# Fitting a minibinder to a helical face of a GAF domain

A patch of leucine and isoleucine poses a chemical problem for a binder. Such side chains offer no hydrogen bonds to steer a partner into place, and any charged residues nearby are costly to pull away from water. The target here, a GAF domain-containing protein from a Chloroflexota bacterium, presented this mixture on its helices.

Target sequence: MINSPAEDKVLTTLRSNLQSPISNLLGLLAATLHDNFPHYTGVYIYLLEGETLVLGPYRGRPTEHTRIPIGAGICGRAARVKETVVVDDVNADAEYIACSLQTRSEIVVPIMRDGRVFGEIDIDSDAPAAFTARDREFLEEIARLLALIWG

The starting binder, 71 residues long: MSYHQALAAAIVNKAEELGRAGDFERVREMIAALREFERPTRSAGPRELARFLRLALEIVLELYEREARNQ

All structures and binding changes described here were predicted by computer, and none was observed in an experiment.

At the start, the binder's first helix lay across target Leu25, Leu28, Leu29, Leu145 and Ile149, while its second met Glu141, Arg144, Leu145 and Leu148. At each step, a script mutated the working design, the best so far, and the variant was compared with it.

## Step 1: tyrosine 3 to phenylalanine and alanine 33 to leucine

Binder Tyr3 rested on target Leu25, Leu28 and Leu29, and binder Ala33 touched Leu148. With both mutated, predicted binding was stronger, and the variant became the working design. Phe3 additionally reached target Thr32 and Ile142, while Leu33 added Arg144 and Leu145. Shedding a hydroxyl and enlarging an alanine could both suit this greasy surface, so neither earned the credit alone.

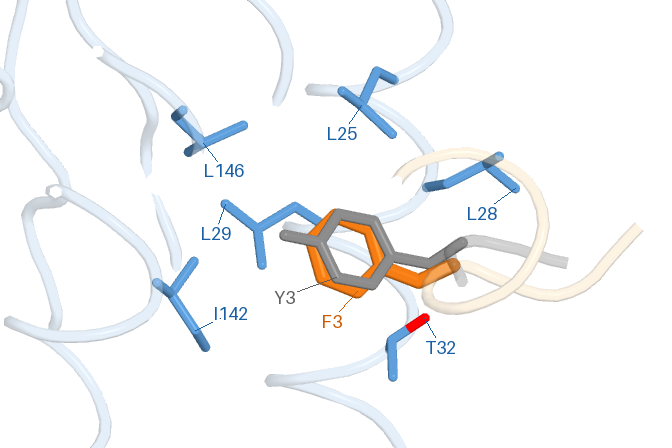
Tyrosine 3 to phenylalanine near target Leu25, Leu28, Leu29, Thr32 and Ile142, with the old side chain gray, the new one orange and target residues blue. The close-ups each come from a single predicted structure, whose polar contacts are dashed; a bond that most other predictions lack is treated as absent in the text.

## Step 2: phenylalanine 3 to tyrosine and glutamate 36 to alanine

Binder Phe3 sat among the target's leucines, and binder Glu36 formed a salt bridge with target Arg144. The pair of mutations was computed to be very unfavorable and was discarded. The model could no longer place the binder reliably. Since the starting design had accommodated Tyr3, the lost salt bridge was a suspect, although this step did not isolate it.

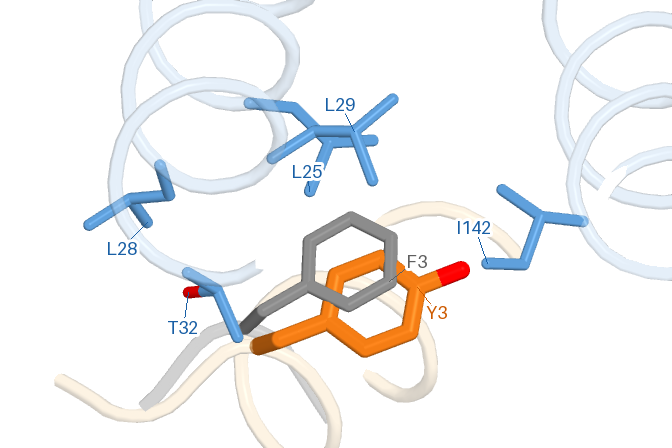
Phenylalanine 3 to tyrosine, overlaid on the earlier pose near target Leu25, Leu28, Leu29, Thr32 and Ile142.

## Step 3: proline 46 to methionine

Pro46, in the binder's third helix, had no lasting contact with the target. Methionine made the design far more likely to bind, by the model, and was carried forward. Met46 reached target Glu141 and Leu145, while binder Ala10 settled against Ile149 and Ile11 against Leu145. The long, flexible side chain probably covered nonpolar surface beyond proline's reach and helped seat the first helix.

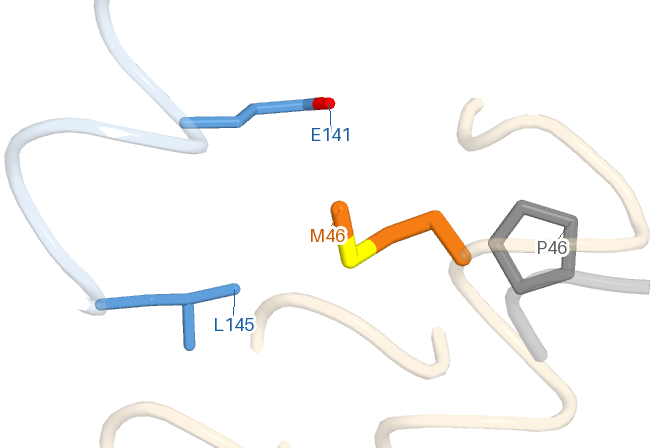
Proline 46 to methionine beside target Glu141 and Leu145.

## Step 4: phenylalanine 37 to leucine

Binder Phe37, in the second helix, lay against target Glu141, Arg144 and Leu145. Predicted binding was weaker with leucine, so Phe37 stayed. Leu37 lost touch with Arg144, and a new salt bridge from binder Arg42 to target Glu137 did not compensate. A broad ring apparently covered the carbon stems of the charged residues better.

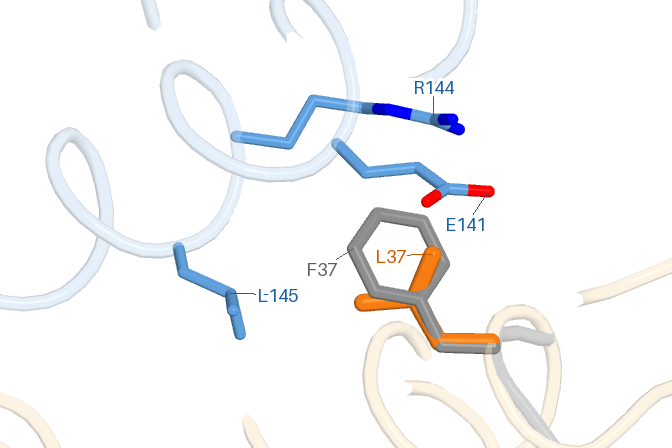
Phenylalanine 37 to leucine near target Glu141, Arg144 and Leu145, with the old binder overlaid on the new pose.

## Step 5: alanine 6 to tryptophan

Binder Ala6 only grazed target Leu25 and Leu28. The predicted effect of tryptophan was about neutral, and the working design kept alanine. Trp6 did lean on Leu28, but perhaps too much of its ring remained exposed for that contact to pay.

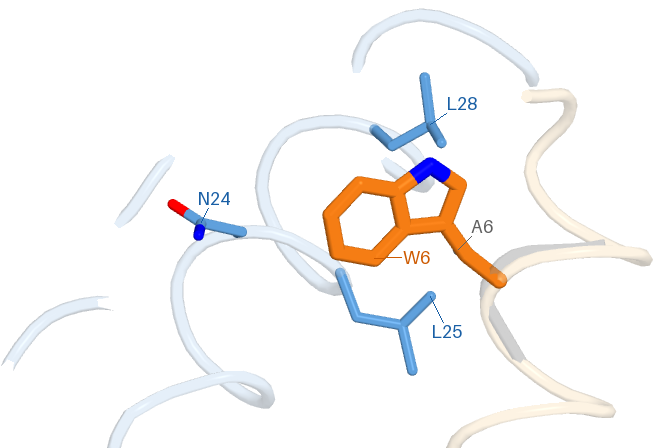
Alanine 6 to tryptophan near target Asn24, Leu25 and Leu28.

## Step 6: alanine 6 to serine and methionine 30 to phenylalanine

Binder Ala6 sat at the fringe of the interface, while Met30, in the second helix, touched target Leu148. Together the mutations were computed to be unfavorable, and neither was kept. Ser6 still brushed Leu25 and Leu28, and Phe30 still met Leu148, but the binder shifted position. The rigid ring may have forced that move, though serine's poorer fit to a helix could also have mattered.

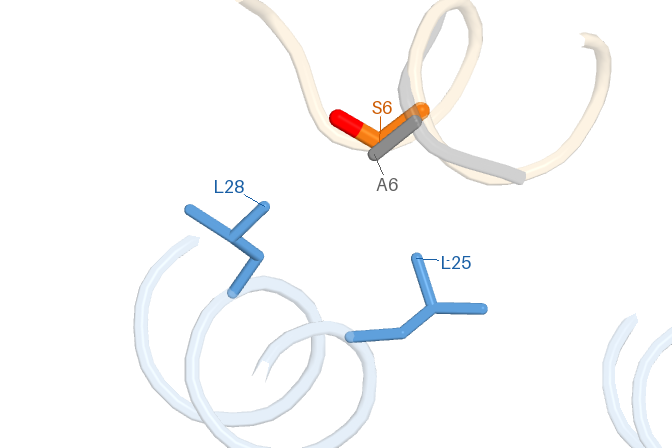
Alanine 6 to serine beside target Leu25 and Leu28.

## Step 7: isoleucine 11 to glutamate and phenylalanine 37 to asparagine

Binder Ile11 contacted target Leu145 and Ile149, and Phe37 covered Glu141, Arg144 and Leu145. The double mutant was much less likely to bind, by the model, and was dropped. No dependable complex emerged. Both mutations put polar groups where hydrocarbon had met Leu145, so either could have been responsible.

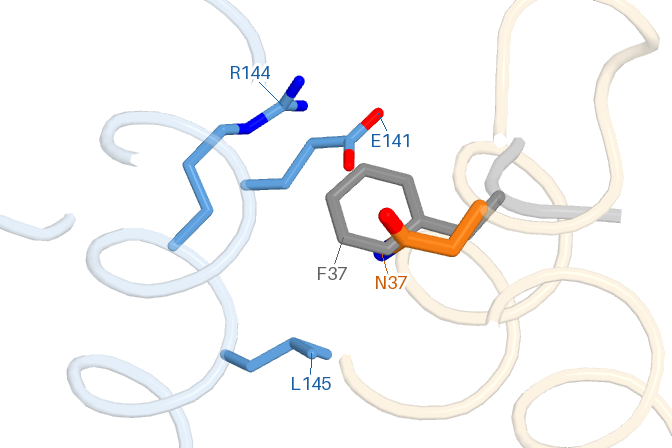
Phenylalanine 37 to asparagine, overlaid on the earlier pose near target Glu141, Arg144 and Leu145.

## Step 8: phenylalanine 37 to arginine

The ring of binder Phe37 spanned target Leu145 and the oppositely charged Glu141 and Arg144. Arginine had a strongly negative predicted effect and was rejected. Arg37 formed a salt bridge with Glu141, but it left Leu145 and brought positive charge close to Arg144. Contacts rearranged elsewhere too, and binder Glu36 lost its bridge to Arg144. The new ion pair evidently could not repay those costs.

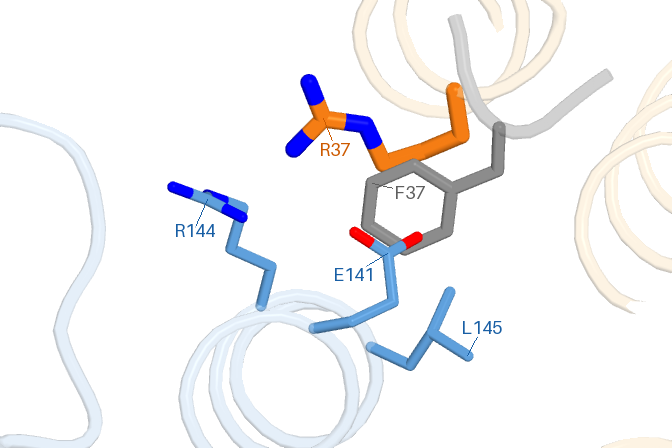
Phenylalanine 37 to arginine among target Glu141, Arg144 and Leu145.

## Step 9: arginine 42 to tyrosine

From a binder loop, Arg42 made a salt bridge with target Glu141 while lying near the like-charged Arg144. Predicted binding was essentially unchanged with tyrosine, and arginine remained. Tyr42 still rested against Glu141. Losing an attraction and a repulsion together may have roughly canceled out.

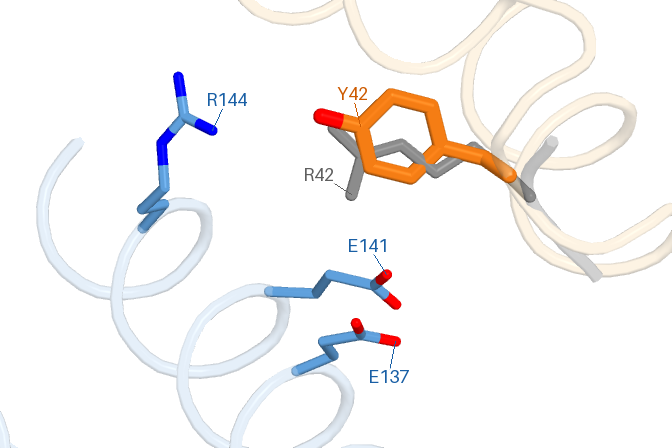
Arginine 42 to tyrosine near target Glu137, Glu141 and Arg144.

## Step 10: lysine 14 to glutamate

Binder Lys14, in the first helix, lay along target Ile149 and hydrogen-bonded to the backbone of Gly151. Predicted binding became much weaker, so lysine was retained. The variant's placement was uncertain. Glutamate has a shorter nonpolar stem and cannot donate a hydrogen bond to a backbone oxygen, so it probably failed at both of lysine's jobs.

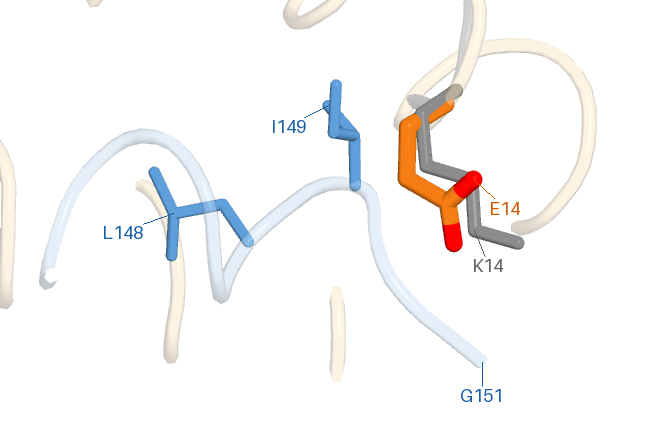
Lysine 14 to glutamate, overlaid on the earlier pose near target Leu148, Ile149 and Gly151.

## Step 11: leucine 7 to glutamine

Binder Leu7 nestled between target Leu25 and Leu145. Glutamine was computed to be highly unfavorable and was set aside. The model found no convincing way to dock this variant. Although similar in size to leucine, glutamine would likely bury an amide with no hydrogen-bond partner.

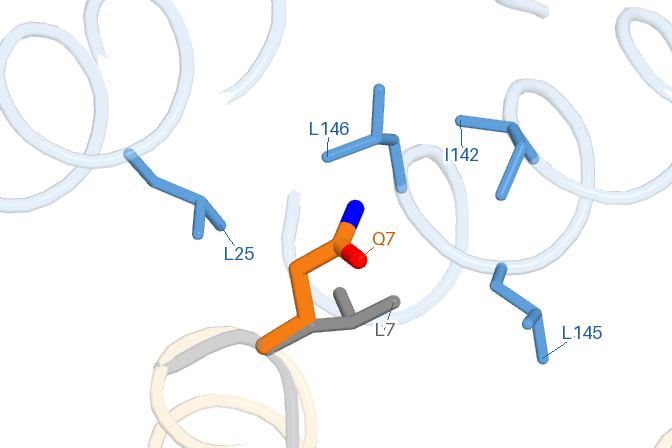
Leucine 7 to glutamine, overlaid on the earlier pose near target Leu25, Ile142, Leu145 and Leu146.

## Step 12: glutamate 36 to proline

Binder Glu36 paired with target Arg144 from within the second helix. With proline, the design was far less likely to bind, by the model, and Glu36 stayed. Pro36 made no lasting target contact. Binder Leu34 gained Leu148, but Met30 lost it, Leu33 left Arg144, and Ala10 left Ile149. Proline probably distorted the helix as well as removing the salt bridge.

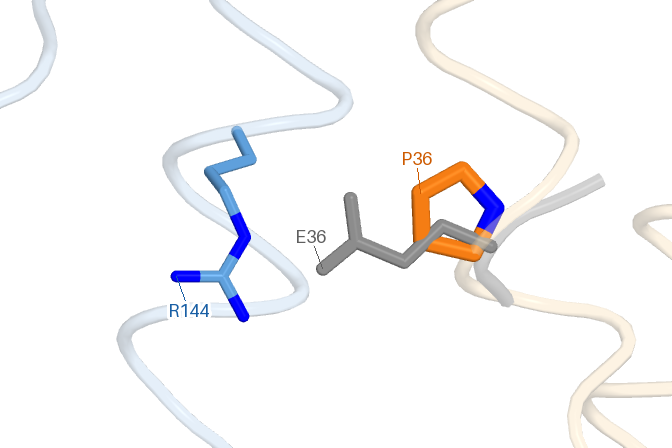
Glutamate 36 to proline beside target Arg144.

## Step 13: alanine 32 to glutamate

Ala32, in the binder's second helix, had no regular partner on the target. The predicted effect was negligible, and the mutation was not adopted. Glu32 found no partner either, presumably leaving its charge in water.

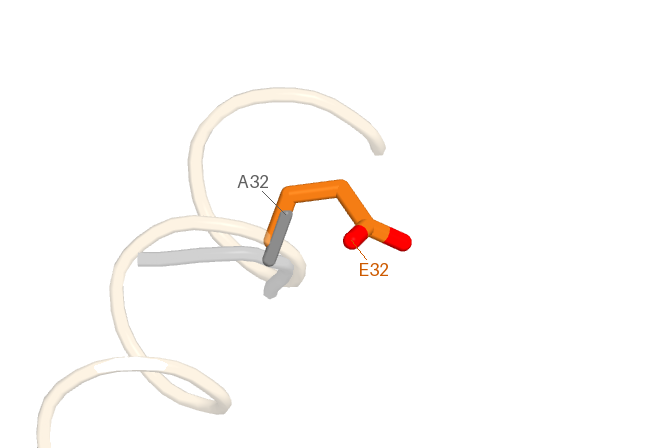
Alanine 32 to glutamate, with no target residue close enough to be drawn.

## Step 14: methionine 30 to leucine

Binder Met30 leaned against target Leu148. Leucine made predicted binding far weaker, and the working design kept methionine. The model could not settle on a trustworthy arrangement. The contacts did not explain so large a loss, though an unbranched, flexible chain may fit here more easily than leucine or the phenylalanine of step 6.

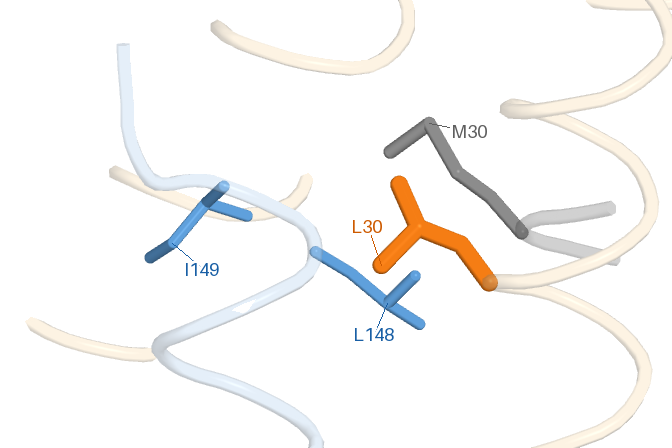
Methionine 30 to leucine near target Leu148 and Ile149.

## Step 15: phenylalanine 3 to glutamate and methionine 46 to glycine

Binder Phe3 touched target Leu25, Leu28, Leu29, Thr32 and Ile142, while Met46 met Glu141 and Leu145. The predicted effect was sharply negative, and both mutations were discarded. No credible bound structure remained. Glutamate would put a charge among leucines and glycine would strip away the methionine's contacts, but their shares of the loss could not be separated.

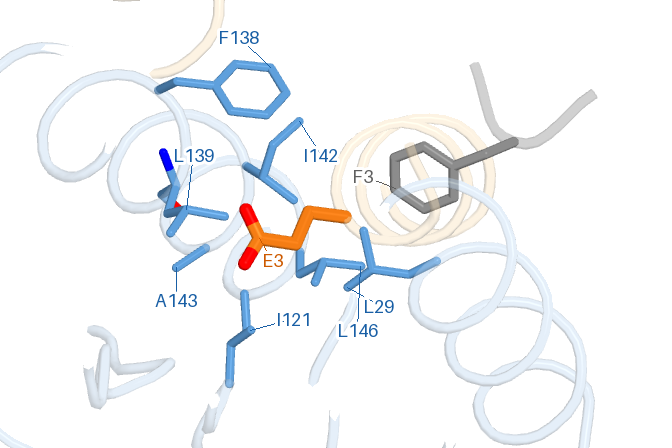
Phenylalanine 3 to glutamate, overlaid on the earlier pose near target Leu29, Phe138, Ile142 and Leu146.

## Step 16: histidine 4 to phenylalanine

His4, in the binder's first helix, made no consistent contact with the target. Phenylalanine was computed to be favorable and joined the working design. Phe4 settled against target Phe138 and Ile142. Its nonpolar ring probably suited these residues better than histidine's polar one, extending the patch beside Phe3.

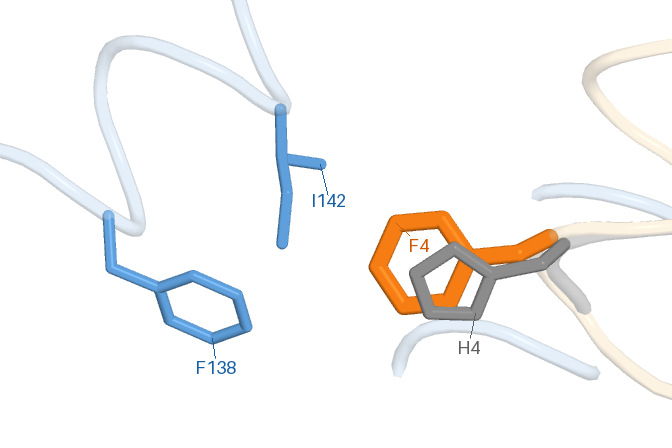
Histidine 4 to phenylalanine beside target Phe138 and Ile142.

## What this target wants from a binder

The best design carried Phe3, Phe4, Leu33 and Met46 in place of the original residues. Its predicted binding was far stronger than at the start, and its interface was modelled with confidence.

Final sequence: MSFFQALAAAIVNKAEELGRAGDFERVREMIALLREFERPTRSAGMRELARFLRLALEIVLELYEREARNQ

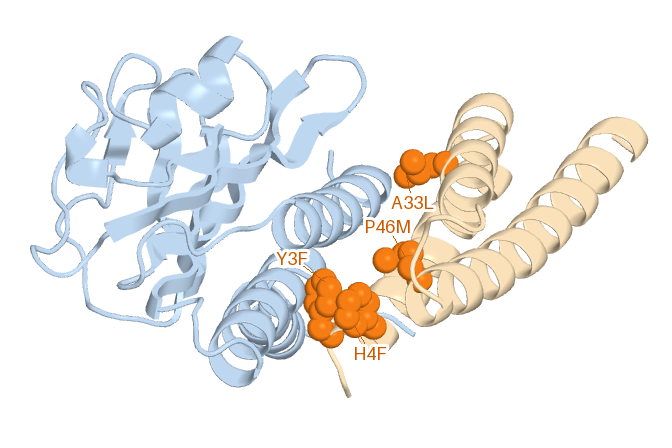
The final complex, with the target pale blue, the binder pale orange and side chains that differ from the start as orange spheres.

The predictions favored broad nonpolar coverage. On the binder's first helix, that meant phenylalanines at positions 3 and 4 against the target surface running from Leu25 to Phe138 and Ile142, with Leu7 and Ile11 meeting Leu145. On the second, it meant flexible Met30 and Leu33 against target Leu148, and aromatic Phe37 over Glu141, Arg144 and Leu145. Met46 supplied a long hydrophobic reach from the third helix. The cases for Phe3, Ile11 and Leu33 rested on paired mutations.

At the rim, the model favored keeping binder Lys14 as a hydrogen-bond donor to target Gly151 and Glu36 as a partner for Arg144. The single mutations tried at binder positions 6, 32 and 42 mattered little. The predictions argued against polar or charged groups facing the leucines, reversing the charge at position 14, proline within the second helix, and trading nonpolar cover for a salt bridge beside a like charge.